Q: The target is a sugar O-acetyltransferase from Gammaproteobacteria, with this sequence: MKVGARVRIKPGLVVRHPANVHLGDDVRINLNCLLQAHAPIHIGERTMIAANCAVVTANHDTGARGLEAFDARIPRPVRIGSDCWLGAGVLVLPGVTIGDGTVVGAGSVVVRDLPPQSVCVGVPARPVKERPRR

The starting minibinder is: MSPAEIREQVRLQARYARARGADDLADAAERALRRNPRISPTEFSQFWVRLFKKASSDDEVNELVEVYDEGYAEFRRRRRGGDDDDDDDDDD

Backbone model:
């Protein structure tokens, strides 16, 4: 696992395939999180991940269930930008990019890309407003 | 998504799991439906997080992802029949 400077991780983190995980500087991961890195996981600097979150990647394109998808291992990585904040119990599914500075509300499920500098909530997570400056 | 919509998504995910022979997953989803007449977003996400935490092999992870996606896709298809919500149909 490539880990930047001043990374803080609370107990209970489970990491699968740690060679595929990249944590930027000043990343904080709270209790009992999961990083399933069957494809690469990148978490940008200063991003905070609250308790009980999971980031899941896969090597198959689960949206293309034809024979062609069966024969090809297509990586579905996750990239979480810098200065993000994921609330408690957030689930991030394979193939997602979360733009820099985005807040994801507790209990949200992220199934598609999220824009930067936004507050996103729900199942599925959707932007509901721009992130307040302060 | 309302608690009723979340329950419908879970029901469809359970049906898909059963149909493909993922019986342990189907049983878990059916138990969640019986125990929770309303399923909050947090309860829904934590149900899936616990399942992903138990998965140890690529095949187990891929099965969970497939069941999630196919049940959600079916949920989206049914809403389209009279639906004025966002058409967020990435899988098709």
């Amino acid at each position: 696992m490539k880990v930047g400077a001043r990374v803080r991780i609370k107990p209970g983190l489970v990491v699968r395939h740690p060679a595929n995980v990249h944590l930027g500087d000043d990343v904080r991961i709270n209790l009992n999180c999961l990083l399933q890195a069957h494809a690469p996981i990148h978490i940008g600097e200063r991003t905070m991940i609250a308790a009980n979150c999971a980031v899941v990647t896969a090597n198959h394109d689960t949206g293309a269930r034809g024979l062609e998808a069966f024969d090809a291992r297509i990586p579905r990585p996750v990239r979480i930008g810098s200065d993000c904040w994921l609330g408690a119990g957030v689930l991030v599914l394979p193939g997602v990019t979360i733009g820099d500075g985005t807040v994801v509300g507790a209990g949200s499920v992220v199934v598609r890309d999220l824009p930067p500098q936004s507050v996103c909530v729900g199942v599925p997570a959707r932007p509901v407003k721009e992130r307040p400056r302060r | 998504m309302s608690p009723a919509e979340i329950r419908e998504q879970v029901r469809l995910q359970a049906r898909y799991a059963r149909a493909r022979g993922a019986d342990d997953l189907a049983d878990a989803a059916e138990r969640a439906l019986r125990r929770n007449p309303r399923i909050s977003p947090t309860e829904f996400s934590q149900f899936w997080v616990r399942l992903f935490k138990k998965a140890s092999s690529d095949d187990e992870v891929n099965e969970l992802v497939e069941v999630y996606d196919e049940g959600y896709a079916e949920f989206r298809r049914r809403r389209r029949g009279g639906d004025d919500d966002d058409d967020d149909d990435d899988d098709d």

A: The structures here are modeled, and every effect on binding is a prediction drawn from them, not a measurement.

Q: Would F52→A hurt how this binder sticks to the target?

A: Yes, it's predicted to hurt badly. F52, in the binder's third helix, rests its ring against the target's V56, L91 and L93, while its backbone hydrogen-bonds to the target's Q36. Alanine only grazes the target's L34, Q36 and V56. A methyl group probably leaves too much of that hydrophobic patch uncovered.

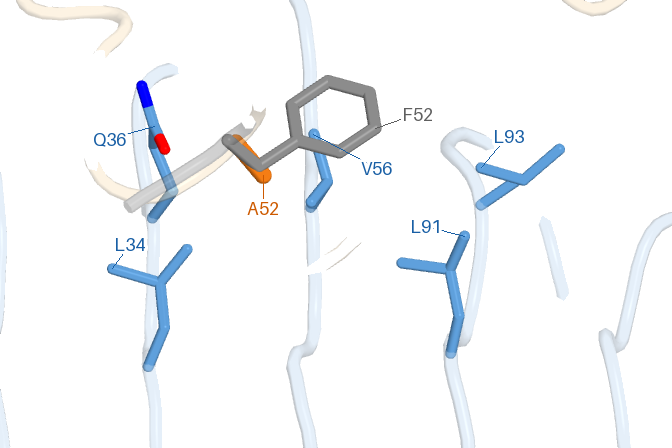
F52→A beside the target's L34, Q36, V56, L91 and L93, with the old side chain gray, the new one orange and target residues blue. The close-ups each come from a single predicted structure, whose polar contacts are dashed; a bond that most other predictions lack is treated as absent in the text.

Q: Would S45→D strengthen the binder's grip?

A: No, the predicted grip is much weaker. S45, also in the third helix, hydrogen-bonds to the backbone of the target's G89 and nestles against its G107. The aspartate variant has no reliable placement, so its contacts are unknown. A larger, charged group plausibly fits poorly so close to the target's backbone.

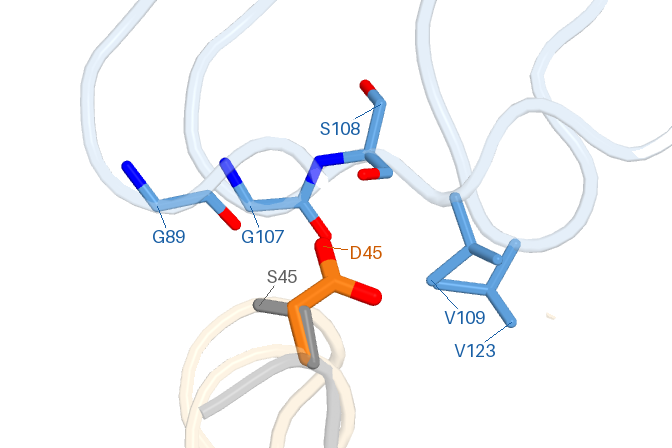
S45→D, laid onto the earlier design's pose, near the target's G89, G107, S108 and V109.

Q: Is the V61→I variant an improvement over the current lead?

A: No, it's a predicted step backward. V61, in the binder's fourth helix, touches the target's H38. Isoleucine leans on the target's Q36 instead, and binder S45 gains a hydrogen bond to the backbone of target G107. The site may have little room for an extra carbon.

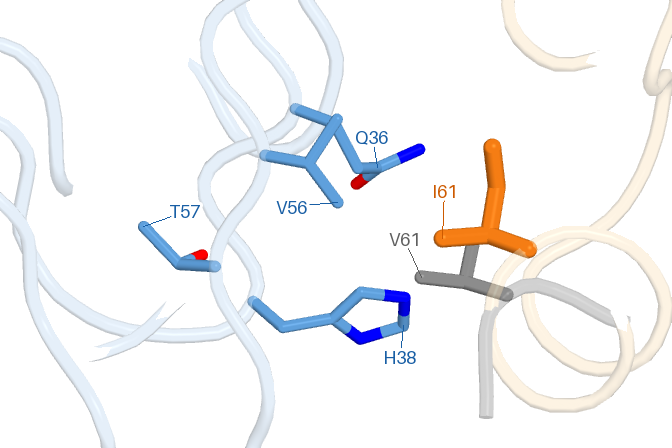
V61→I with the target's Q36, H38, V56 and T57.

Q: Would F44→L hurt binding?

A: Yes, a large loss is expected. From the binder's third helix, F44 lies against the target's V109 and V123. With leucine, the way the binder docks becomes uncertain. Both side chains are hydrophobic, so the ring's reach and flat face may be what these valines need.

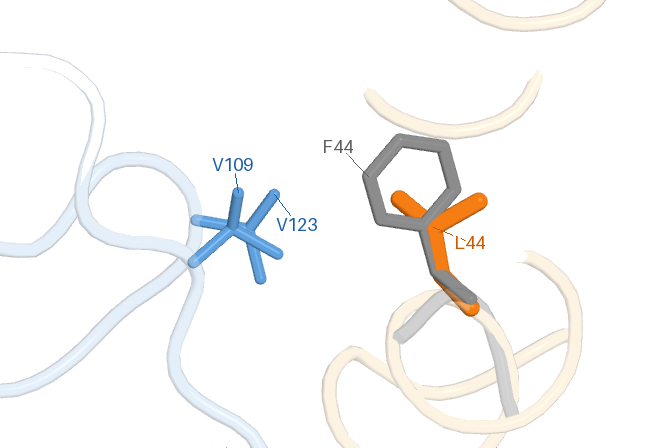
F44→L with the target's V109 and V123.

Q: Would F52→L tighten the binder's hold?

A: No, the modeled hold loosens sharply. Leucine keeps the target's V56 and L91 but loses its L93 and the backbone hydrogen bond to its Q36. Elsewhere, binder Y68 leaves target V111 and binder Y72 meets target P124. Together with the alanine result, this suggests that the patch needs something as broad as phenylalanine.

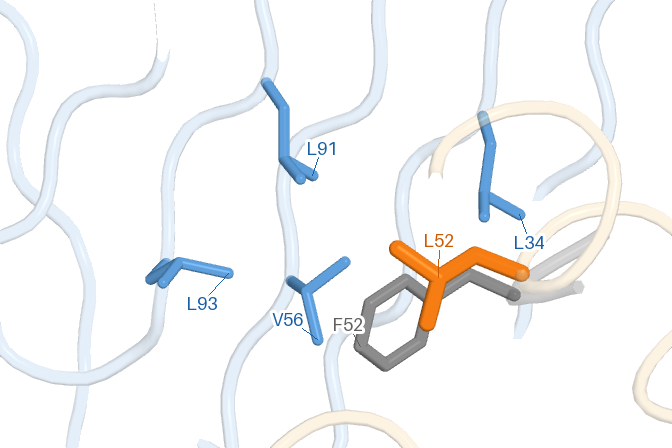
F52→L with the target's L34, V56, L91 and L93.

Q: Does Y68→E improve on the current lead?

A: No, it's predicted to fall far behind. Y68, in the binder's fourth helix, covers the target's L93, V109 and V111. No dependable binding arrangement emerges with glutamate. The likely cost is trading an aromatic ring for a charge that nonpolar neighbors cannot stabilize.

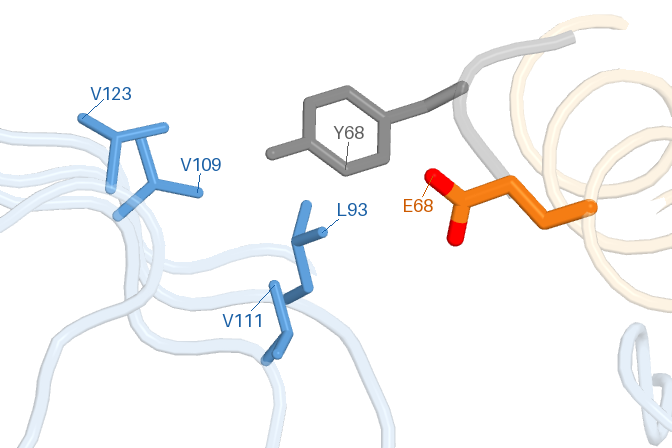
Y68→E, laid onto the earlier design's pose, near the target's L93, V109, V111 and V123.

Q: Would V61→L hurt the binder's attachment?

A: Yes, it should hurt a great deal. Leucine keeps valine's contact with the target's H38 and adds its Q36, while binder Y72 picks up target P124. Extra contact need not mean a better fit: as with isoleucine, the larger side chain may crowd this spot.

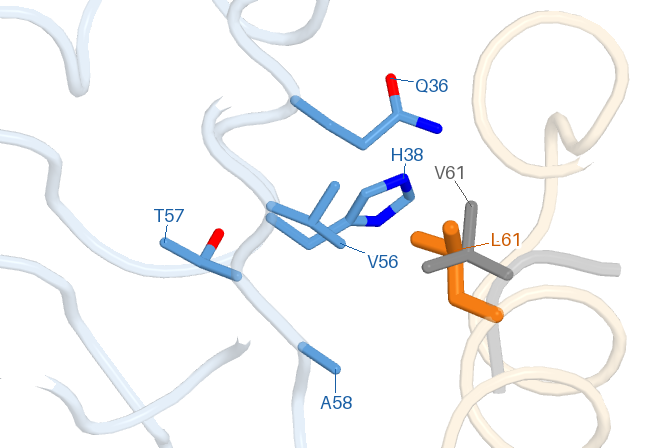
V61→L with the target's Q36, H38, V56 and A58.

Q: Would Q46→R strengthen the grip?

A: No, it's expected to weaken it severely. Q46, in the binder's third helix, hydrogen-bonds to the backbone of the target's N52. Arginine finds no lasting partner on the target, although binder Y72 gains a hydrogen bond to target R112. Glutamine's shorter, neutral side chain seems better matched to that backbone site.

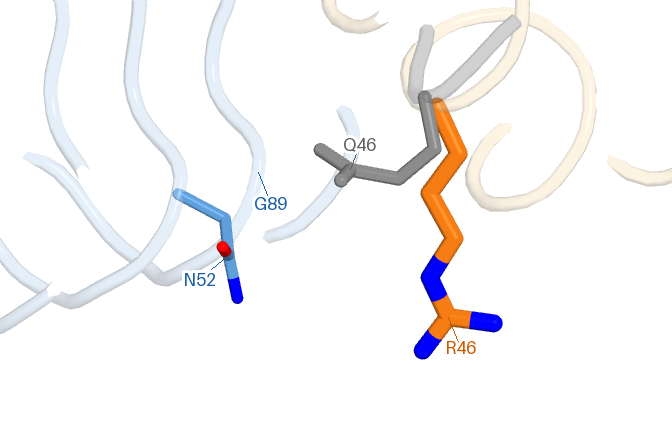
Q46→R with the target's N52 and G89.

Q: Is the N62→Q variant better than the current lead?

A: No, it's a setback in the predictions. N62, in the binder's fourth helix, only brushes the target's A58 and N59. Glutamine carries the same amide one carbon farther out and reaches the target's H60. That added length may be awkward beside this target loop.

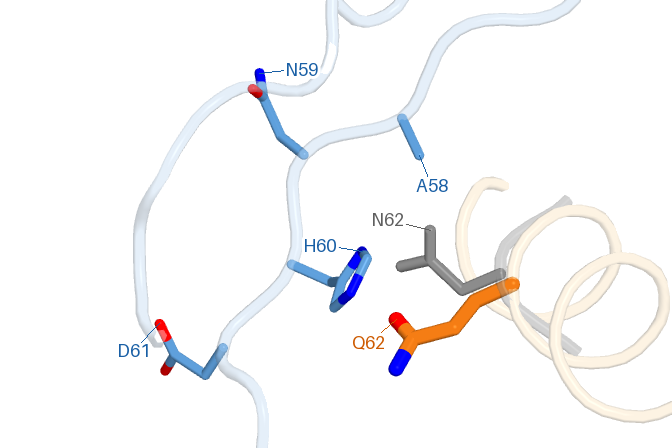
N62→Q with the target's A58, N59, H60 and D61.

Q: Would E70→Y hurt how the binder sticks?

A: Yes, the computed loss is large. E70, in the binder's fourth helix, has no persistent target contact, and tyrosine only skims the target's R65. Binder Y16 gains a hydrogen bond to that arginine, and binder Y72 meets target P124. These contacts don't explain the loss, though removing a negative charge near an arginine could contribute.

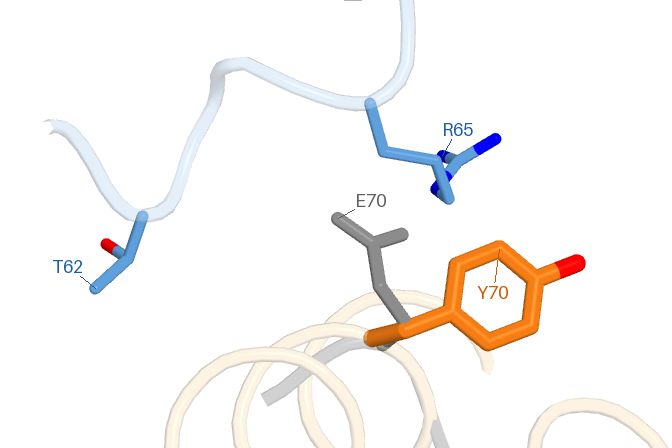
E70→Y with the target's T62 and R65.

Q: Would N62→K give a firmer grip?

A: No, a far weaker one is predicted. Where asparagine lightly touches the target's A58 and N59, lysine stretches to its H60 and T62. Both longer replacements fare poorly, which points to limited space, and lysine's charge may add to the penalty.

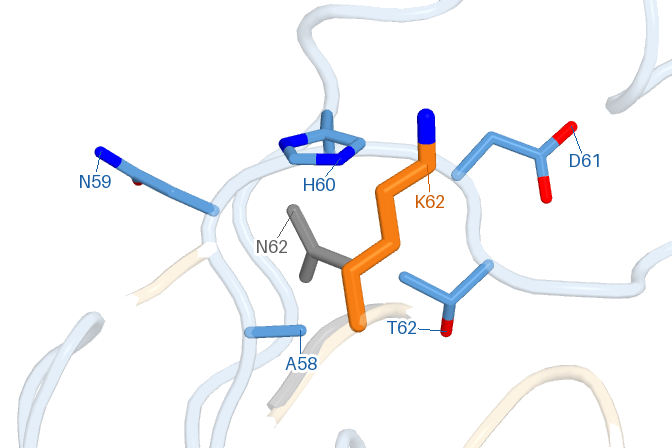
N62→K with the target's A58, N59, H60, D61 and T62.

Q: Is the N62→S variant an improvement?

A: Yes, it's a predicted improvement, and it becomes the current lead. Serine trades asparagine's glancing contacts for a closer one with the target's H60. Glutamine and lysine also reach H60, so that contact alone can't be the reason. More likely, a small polar side chain lets the helix settle against the loop.

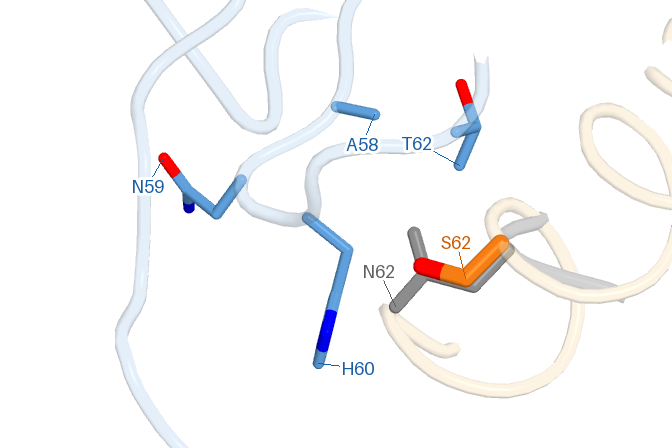
N62→S with the target's A58, N59, H60 and T62.

Q: With S62 in place, would E63→G hurt binding?

A: No, it should actually help, and the mutation is kept. Neither residue at this position in the binder's fourth helix has a sustained target contact, but the surroundings shift. Binder D58 now rests on target H17 and hydrogen-bonds to target Q36 in place of H38. Binder V61 moves from target H38 toward V56, and binder F52 loses its backbone bond to target Q36.

Glycine usually makes a helix less rigid, so it may let this stretch reseat itself. Losing the negative charge could also matter, and the contacts don't settle the cause.

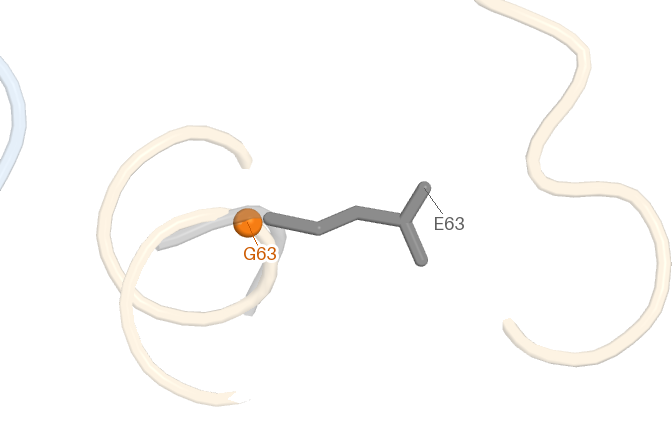
E63→G, with no target residue close enough to be drawn.

Q: Would V49→I strengthen the grip of that new lead?

A: Yes, it's predicted to strengthen binding, so I49 joins S62 and G63. In the preceding lead, V49 in the third helix rests only on the target's A54. Isoleucine keeps that contact and extends to the target's C53, G89 and L91, while the backbone of binder S56 gains a hydrogen bond to target R16. Here the extra carbon appears to fill spare room on a largely nonpolar surface.

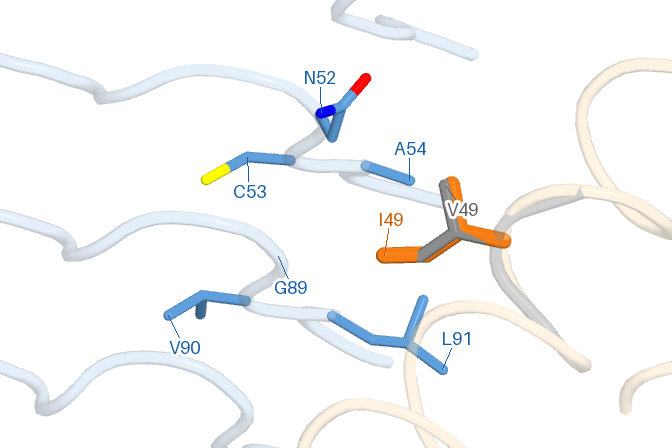
V49→I with the target's C53, A54, G89 and L91.

Q: Is the D91→M variant an advance on the current lead?

A: No, it's predicted to be on par, and the lead keeps its aspartate. Position 91 lies in the binder's acidic tail, where neither side chain holds on to the target. The bond from binder S56 to target R16 disappears with little apparent cost. This position probably contributes little.

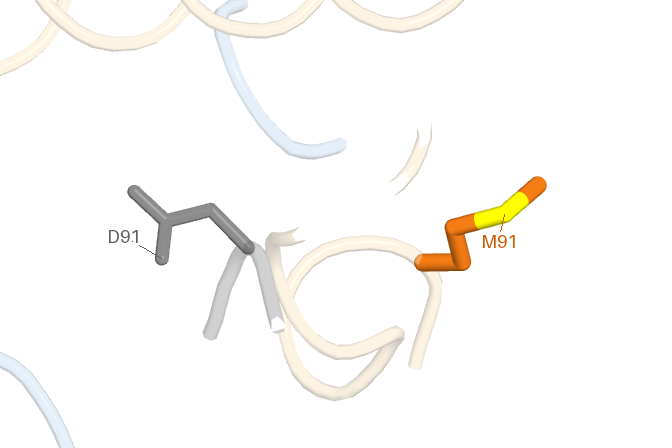
D91→M, with the old binder laid onto the new pose and no target residue close enough to be drawn.

Q: Would V61→L hurt now that the lead carries N62→S/E63→G/V49→I?

A: Yes, it's again predicted to hurt badly. Valine now sits against the target's Q36, V56 and A58. Leucine keeps Q36 but swaps the other two for H38. The binder also loses the S56 bond to target R16, the D58 packing against target H17 and the E66 contact with target H60. The extra bulk seems to unseat the start of the fourth helix.

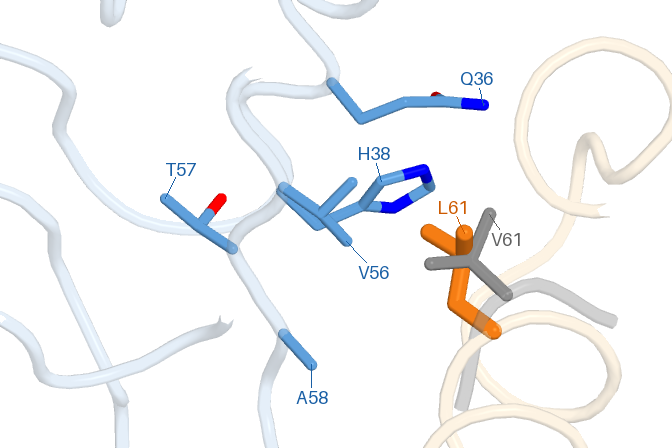
V61→L in the updated lead, with the target's Q36, H38, V56 and A58.

Q: Would P41→S strengthen the binder's hold?

A: No, predicted binding stays roughly where it was, so proline remains. In the current lead, P41 in the third helix only grazes the target's G107 and V123, and serine does the same. Such light contact probably gives the target little reason to prefer either.

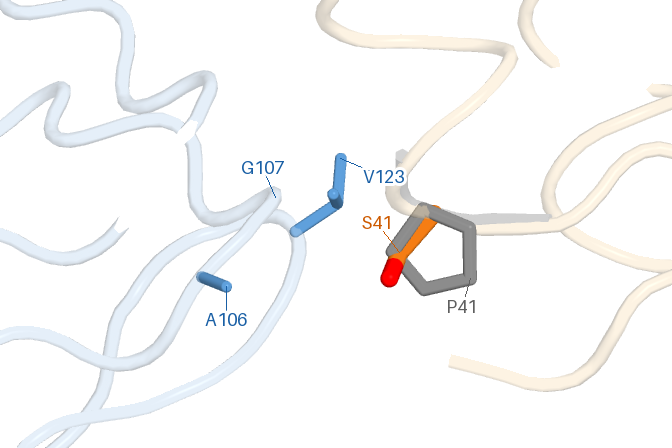
P41→S with the target's A106, G107 and V123.

Q: Which design is best overall?

A: The one carrying V49→I/N62→S/E63→G, which is predicted to bind far better than the start and has a well-defined modeled interface. Its sequence is: MSPAEIREQVRLQARYARARGADDLADAAERALRRNPRISPTEFSQFWIRLFKKASSDDEVSGLVEVYDEGYAEFRRRRRGGDDDDDDDDDD

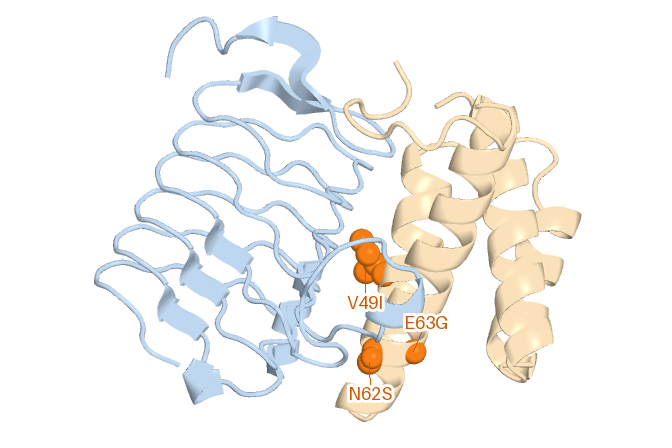
The whole final complex, with the target pale blue, the binder pale orange and the side chains that differ from the start as orange spheres.

Q: What does this target want from a binder?

A: The predictions favor broad hydrophobic coverage from the binder's third and fourth helices. Aromatic rings suit binder positions 44, 52 and 68: F44 on the target's V109 and V123, F52 on its V56, L91 and L93, and Y68 on its L93 and V109. Isoleucine at binder position 49 fills the space by the target's C53, A54, G89 and L91.

They also favor neutral polar side chains where the target exposes its backbone. In the final model, binder S45, Q46 and S62 hydrogen-bond to the backbones of target G89, N52 and N59, respectively. Near the start of the fourth helix, compact residues do best, with valine at 61, serine at 62 and, apparently indirectly, glycine at 63. Binder positions 41 and 91 each tolerate the one replacement tried.

The changes to avoid in the binder, on these predictions, are replacing the aromatic rings with smaller or charged groups, putting aspartate at 45 or arginine at 46, enlarging 61 or 62, and exchanging the glutamate at 70, near the target's R65, for tyrosine.